Client: The target is a PemK-like protein from Oxalobacteraceae: MKMTNPALAMGDILRAWTPFDGHPNVAGPKFRPVIFLGETVINGVTHWVVAYGTTRMQAGKESKSGTDFIIRCTNDSSMVMNSDTRFDFSKLFAIPATTEFFSANKRSTLARIAKIPQQDLPQAAACMAAAKVGQALGRLGVRL

The starting minibinder is: DEERERRRAQRERIKHAIKQDREKVRRLIRRLRELKAAGASPEEIRKAREKLRNAIEDLKEAIRSLREFMAAA

Folding the sequences together gives this model.
């Protein structure tokens, strides 16, 4: 069933059953925070382009190339994030905008939408620039 | 019917992830104990602790995901 949410904005944070590597059409087993970056249509199906969140911190290293963006969960009043979350803007994913991927409860509307905290916006922009997000979105056919 | 089957498959994927994450946590606890007993370097111990922390977070995430899935009404 298609998601019917109002227009999402770049930087909105929601949750998704993120697919495993190599299985883009199968919902993954974990309902994770994702940052919405845009919308595209692939084979007639609306997709939301996102960066995945993870609570894993990199073993032995803090950052690769300045493309990792970390939000402290104490800065998220919406309770979308339960732990400090790392987003890697160098890896973007187009996920079908359907309840299978974006809903825990089969509802076609998102229960929660968080924003990047105001204090984190400069770092988010820097990480997106370092990851060349604009070019990646262009290659995916995202319309802003 | 088809949607029911998809949701059942999703539920099983989540339960499988919990099982796998629990086993990984157990293995990493054992590994950390072995490293300490062997007198491993502080860097080796620090790396093993980081892997264990990440595995615990993975397990917590999988458990929360099952709770969210089962709370659907």
């Amino acid at each position: 069933m298609k998601m019917t949410n109002p227009a999402l904005a770049m930087g909105d944070i929601l949750r998704a059953w993120t697919p495993f590597d190599g299985h883009p059409n199968v919902a993954g087993p974990k309902f994770r925070p994702v940052i919405f970056l845009g919308e595209t249509v692939i084979n007639g199906v609306t997709h939301w382009v996102v960066a995945y969140g993870t609570t894993r911190m990199q073993a032995g290293k803090e950052s690769k190339s300045g493309t990792d963006f970390i939000i402290r969960c104490t800065n998220d009043s919406s309770m979308v994030m339960n732990s400090d979350t790392r987003f890697d803007f160098s890896k973007l994913f187009a996920i079908p905008a359907t309840t299978e991927f974006f809903s825990a409860n089969k509802r076609s509307t998102l229960a929660r939408i968080a924003k990047i905290p105001q204090q984190d916006l400069p770092q988010a922009a820097a990480c997106m620039a370092a990851a060349k997000v604009g070019q990646a979105l262009g290659r995916l056919g995202v319309r802003l | 019917d088809e949607e029911r089957e998809r949701r059942r498959a999703q539920r099983e994927r989540i339960k499988h992830a919990i099982k796998q994450d629990r086993e990984k946590v157990r293995r990493l606890i054992r590994r950390l104990r072995e490293l300490k007993a062997a007198g491993a370097s502080p860097e080796e111990i620090r790396k093993a602790r980081e892997k264990l922390r990440n595995a615990i977070e993975d397990l917590k995430e999988a458990i929360r995901s099952l709770r969210e899935f089962m709370a659907a009404a």

Consultant: Every structure and outcome here is a computational prediction, not an assay result.

Client: Does K24D/E61Q leave predicted binding better or worse than at the start?

Consultant: Far worse. Binder E61, on helix 2, forms a salt bridge with target R32, while binder K24, on helix 1, sits near the like-charged target R56. The variant has no reliable docked structure, so losing that bridge is only a possible cause.

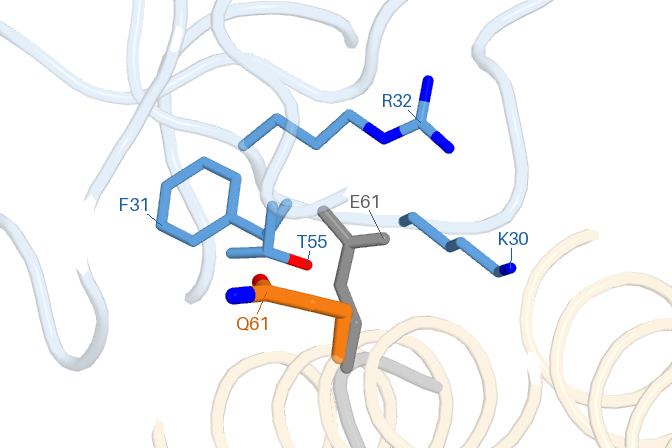
E61Q laid onto the earlier pose by target K30 and R32, with the old side chain gray, the new one orange and target residues blue. Only one of the repeated predictions is pictured each time, with dashes for its possible hydrogen bonds; the discussion ignores those that don't recur across predictions.

Client: Does modelled binding survive Q10H/E50N intact?

Consultant: Yes, and it improves. On binder helix 1, H10 keeps glutamine's hydrogen bond to the target's G28 backbone and adds packing against target W17. On helix 2, E50 only grazes the target, whereas N50 bonds to its M57 backbone and rests against its A59. Either swap could help, and both enter the working design.

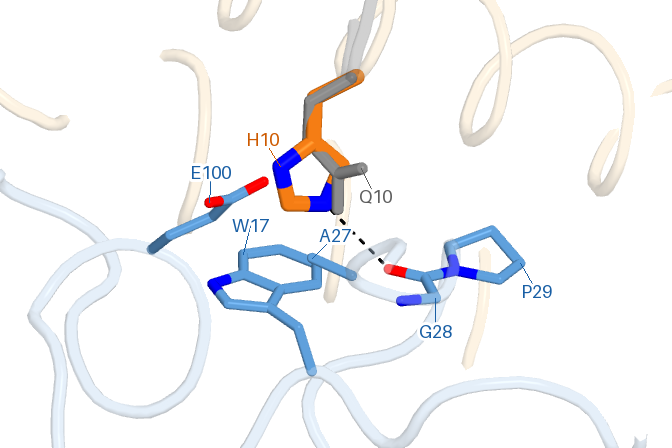
Q10H beside target W17 and G28.

Client: With R7Q/A62G, would the predicted complex be more or less stable?

Consultant: About equally stable. Binder Q7 still leans on target K106, without arginine's like charge, and binder G62 skims target K30 as alanine does. Removing that repulsion brings no evident benefit in this pair, so the working design stays.

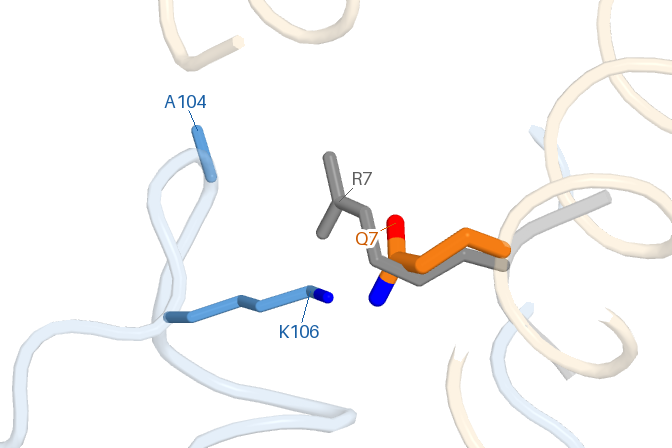
R7Q near target A104 and K106.

Client: Up, down or flat: what does R7Y/A62N do to expected binding?

Consultant: Sharply down. Binder Y7 gives up the contact with target K106, and binder N62 hydrogen-bonds to target K30. Meanwhile two salt bridges vanish, binder D21 to target K30 and binder E61 to target R32. That rearrangement may outweigh the new bonds, though neither swap is isolated.

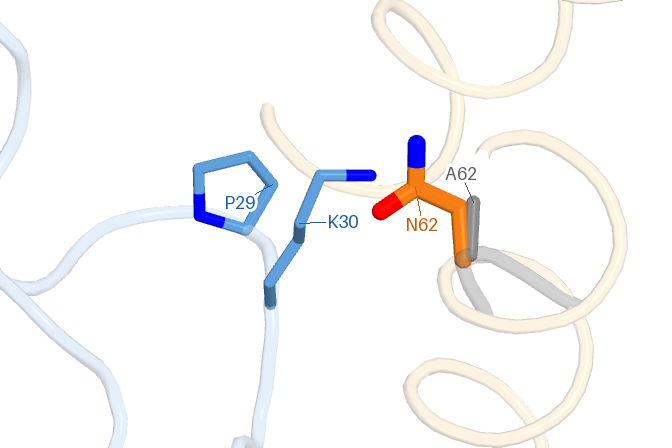
A62N beside target P29 and K30.

Client: Is N54L a predicted gain, loss or neutral?

Consultant: A large loss. Binder N54, on helix 2, lies against R56 in a target loop and hydrogen-bonds to that loop's M57 backbone. Leucine's side chain cannot make this bond and finds no lasting contact, which suggests the site needs a polar group.

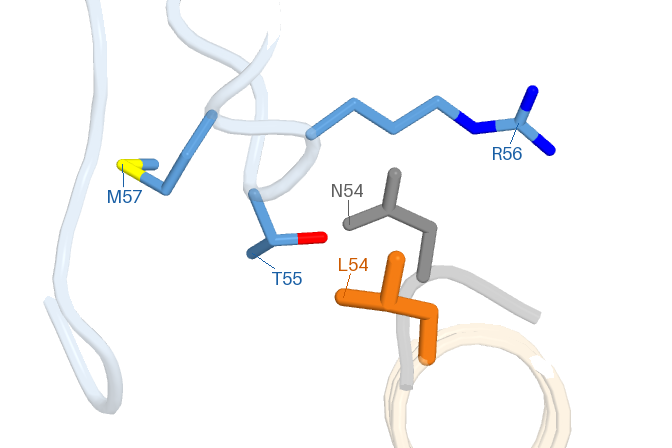
N54L by target T55, R56 and M57.

Client: Is modelled binding better or worse with N54D/E61P?

Consultant: Much worse. Binder D54 still holds the target loop, now through its Q58 backbone. Binder P61, however, loses the salt bridge to target R32 and hardly reaches the surface. Proline also tends to distort helices, making it the likelier culprit.

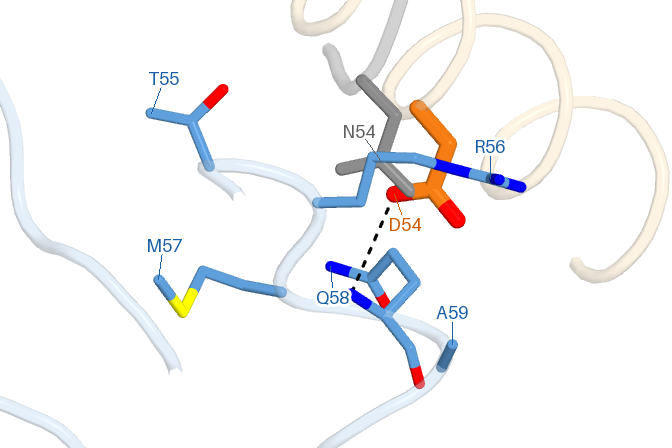
N54D by target R56, M57 and Q58.

Client: Does predicted binding hold up under N54D alone?

Consultant: Yes, it is about unchanged, and the working design keeps N54. Aspartate preserves the packing on target R56 and trades the M57 backbone bond for one to Q58. A small polar side chain seems sufficient, which points to proline as the previous variant's problem.

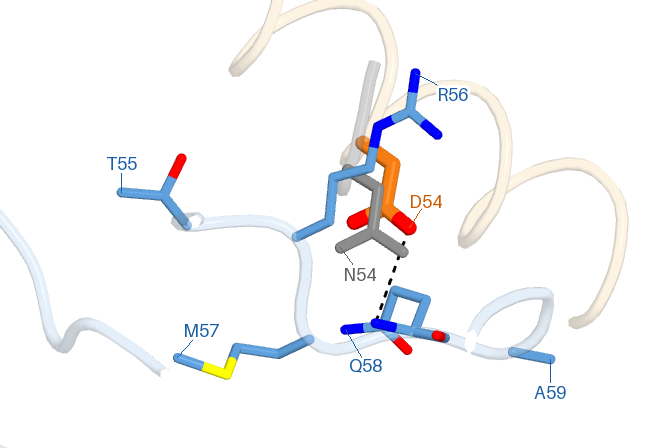
N54D alone against the target loop from T55 to A59.

Client: Would R13D/E61S make the computed complex more or less stable?

Consultant: Far less stable. Binder R13, on helix 1, touches target V26 and bonds to the A27 backbone, while binder E61 pairs with target R32. Both replacements are shorter and may fall out of reach, but the variant's placement is too uncertain to tell.

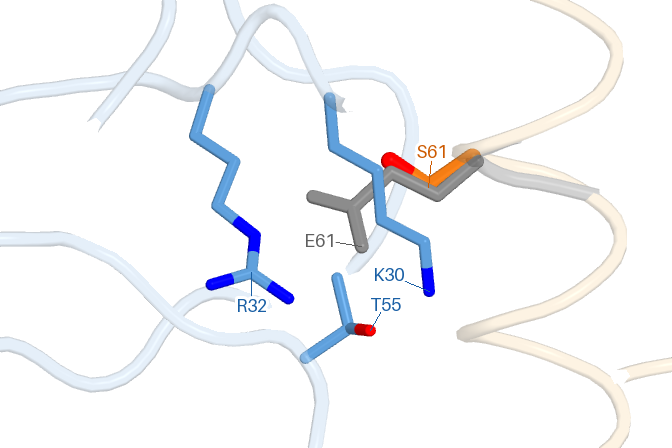
E61S laid onto the earlier pose near target K30, R32 and T55.

Client: Does R64F send predicted binding up, down or leave it flat?

Consultant: Up. On binder helix 2, phenylalanine keeps arginine's packing against target N82 and adds R15, on a target strand. An aromatic face can lie along an arginine, and the swap removes positive charge near one. That apparently outweighs losing binder E68's salt bridge to target R15. F64 joins the working design.

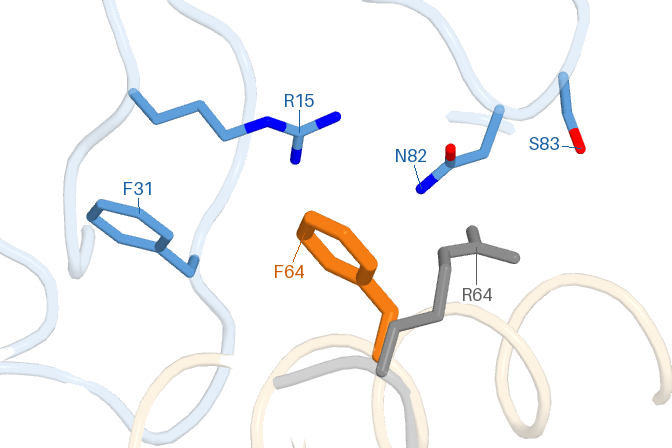
R64F beside target R15 and N82.

Client: How would you label R6K/A62L for expected binding: gain, loss or neutral?

Consultant: Neutral, so neither is kept. Binder position 6 only brushes target E100 either way. Binder L62 adds packing on target P29 and K30, while K30 switches its salt bridge from binder D21 to D58. The contacts seem redistributed more than improved.

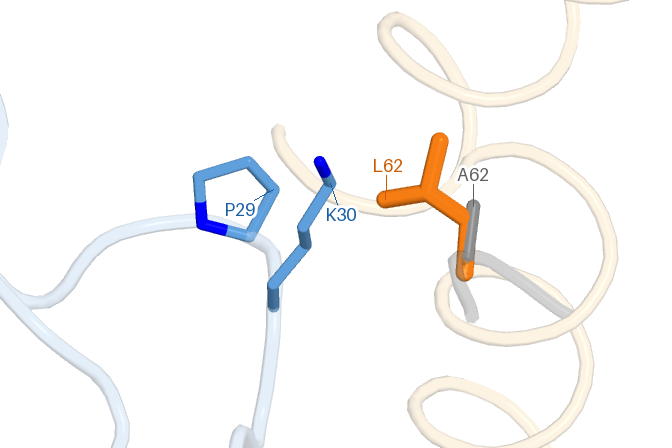
A62L next to target P29 and K30.

Client: Does E61Q/A62E make modelled binding better or worse?

Consultant: Neither, and the working design stands. Binder Q61 loses the bridge to target R32 but rests on target T55 and hydrogen-bonds to N82. Binder E62 lies against target K30, which again pairs with binder D58. The R32 bridge thus looks replaceable here, perhaps because other contacts compensate.

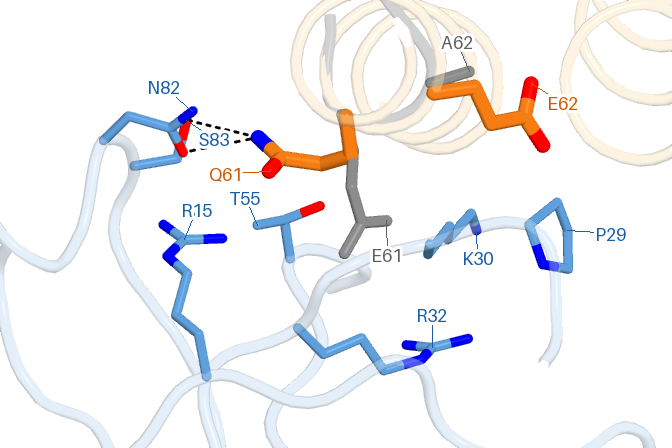
E61Q/A62E among target K30, R32, T55 and N82.

Client: Does expected binding come through K60E/S65T intact?

Consultant: No, it weakens greatly. Binder S65, on helix 2, nestles against target W17 and K30 and bonds to the F31 backbone. T65 still packs but loses that bond, and binder E60 loses lysine's faint contact with target S83. Binder N54 also lets go of its target loop. Threonine's extra methyl may shift the helix, though E60 could contribute.

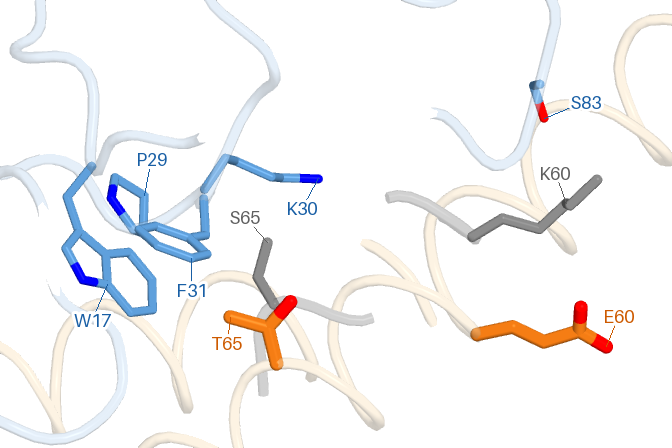
K60E/S65T near target W17, K30, F31 and S83.

Client: Is the predicted complex more or less stable with E61V/S65A?

Consultant: Less stable. Binder V61 touches target K30 but cannot pair with R32. Binder A65 keeps serine's packing but lacks the hydroxyl to bond to the target's F31 backbone. Two polar links go together, so their shares are unclear.

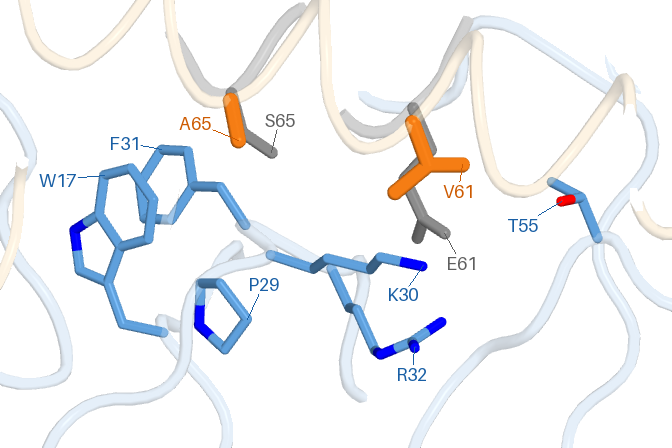
E61V/S65A by target W17, K30, F31 and R32.

Client: Up, down or flat for modelled binding with A62D?

Consultant: Down. Where alanine hardly touches, binder D62 gains a salt bridge to target K30, but that lysine leaves binder D21 and S65. The same contacts disappear harmlessly in the A62L variant, so they do not fully explain the drop. Aspartate's poor fit in helices may matter.

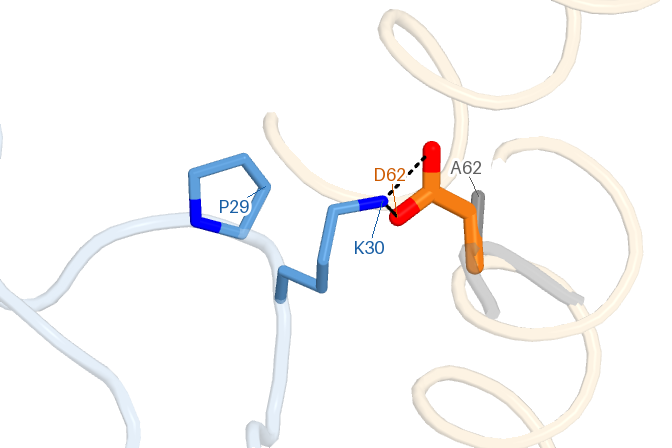
A62D facing target P29 and K30.

Client: Is N54Y/E68W computed to be a gain, a loss or neutral?

Consultant: A heavy loss. Binder W68 extends glutamate's packing on target F31 to R15 and A104. Binder Y54 still touches target R56 but loses the backbone bond. That echoes N54L, although the bulky tryptophan may share the blame.

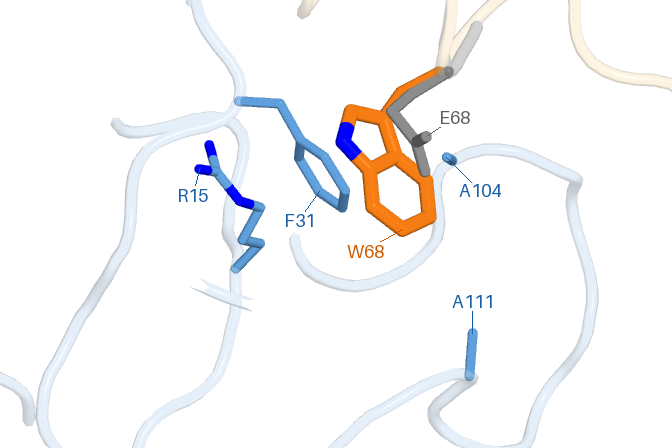
E68W among target R15, F31 and A104.

Client: Does R6Q leave predicted binding better or worse?

Consultant: About equal, so R6 stays. This arginine on binder helix 1 only skirts target E100, and glutamine makes no persistent contact. The position appears peripheral.

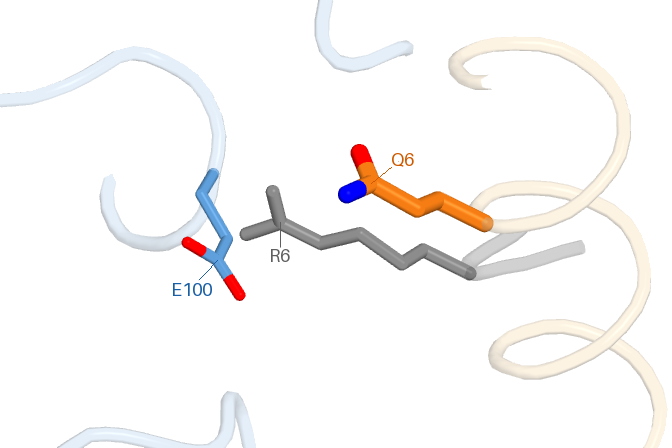
R6Q near target E100.

Client: Does computed binding survive D58L/S65D?

Consultant: No, it falls steeply. Binder L58, on helix 2, gives up aspartate's salt bridge and packing with target R56, and binder N54 loses its hold on that loop. Binder D65 keeps the bond to the target's F31 backbone but puts a charge against W17. Either change could be costly.

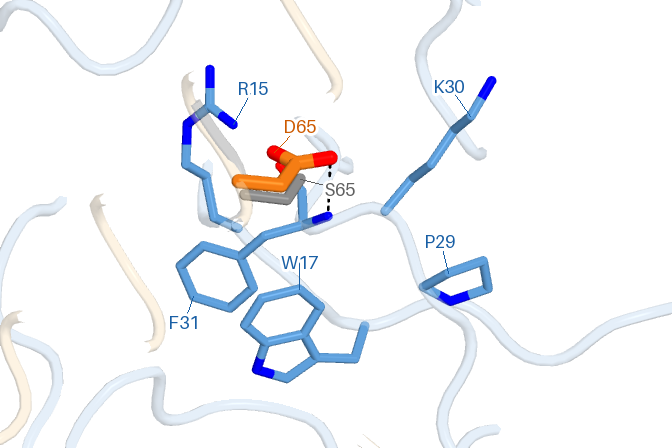
S65D against target W17, K30 and F31.

Client: Would K24E make the modelled complex more or less stable?

Consultant: About equally stable, so it is not adopted. Binder K24 sits near the positive target R56, but glutamate forms no steady contact in its place. Reversing a charge seems to offer little unless a pairing actually forms.

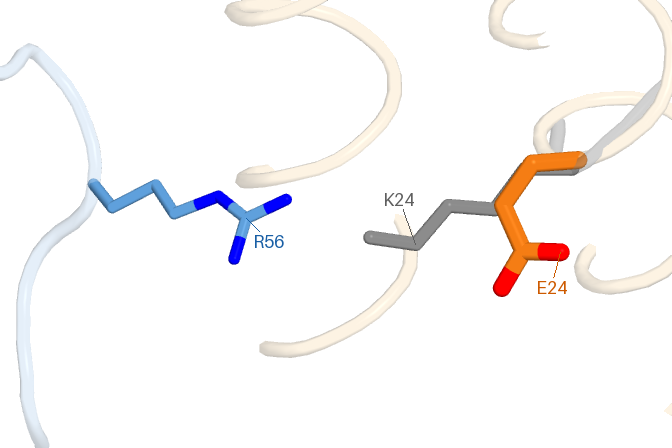
K24E near target R56.

Client: And H10N/D58E: is predicted binding up, down or flat?

Consultant: Up. Binder D58 pairs only with target R56, whereas the longer E58 bridges target K30, R32 and R56. Binder N10 trades the contacts with target W17 and G28 for packing on K106, and binder R7 and F69 gain contacts along that target loop. Glutamate's reach is an appealing explanation, but the swaps are not separated. Both are kept.

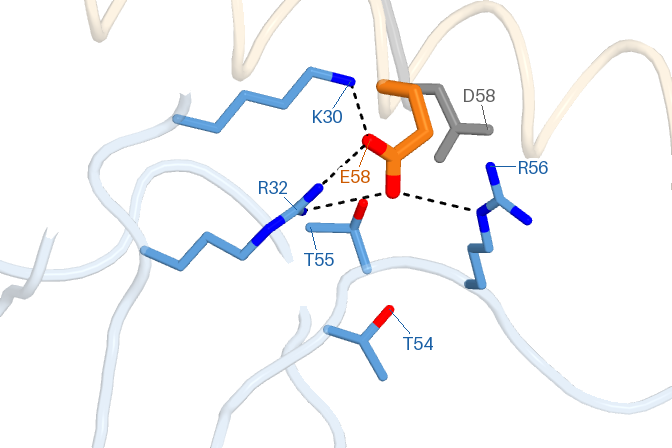
D58E among target K30, R32 and R56.

Client: Which design comes out best overall?

Consultant: That one, which carries Q10N/E50N/D58E/R64F relative to the start and is predicted to bind far better, with a confidently modelled interface: DEERERRRANRERIKHAIKQDREKVRRLIRRLRELKAAGASPEEIRKARNKLRNAIEELKEAIFSLREFMAAA

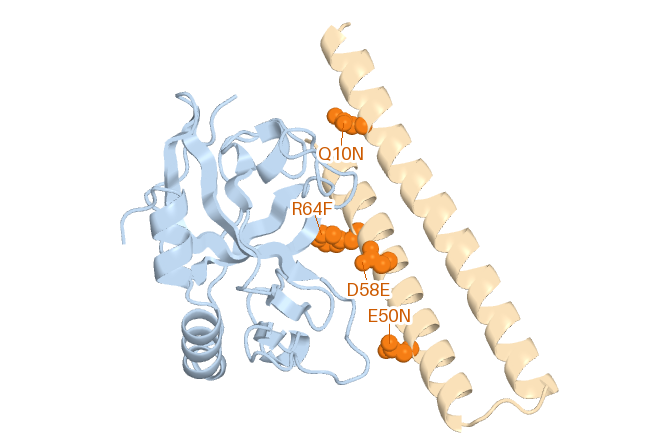
The whole final complex, with the target pale blue, the binder pale orange and side chains that differ from the start as orange spheres.

Client: What does this target want from a binder?

Consultant: The predictions favor acidic side chains that reach its positive surface. In the best design, binder E58 pairs with target K30, R32 and R56, binder D21 with target K30, and binder E61 with target R15. Most variants that replace E61 fare worse, though it is never changed alone and glutamine is tolerated alongside E62.

They also favor small polar residues that bond to the target's backbone: asparagine or aspartate at binder 54 and, less certainly, serine at 65. For packing, the clearest gain is binder F64 against target R15 and N82. Binder I14, A17 and F69 cover the target's W17 and P29 patch, though they are never varied. Binder positions 6 and 24 seem to matter little.

The predictions argue against leucine at binder 54 and aspartate at 62 and, from paired swaps, against proline at 61, tyrosine at 54 and leucine at 58. Added contacts are not enough on their own, especially when an existing hold on the target's backbone is lost.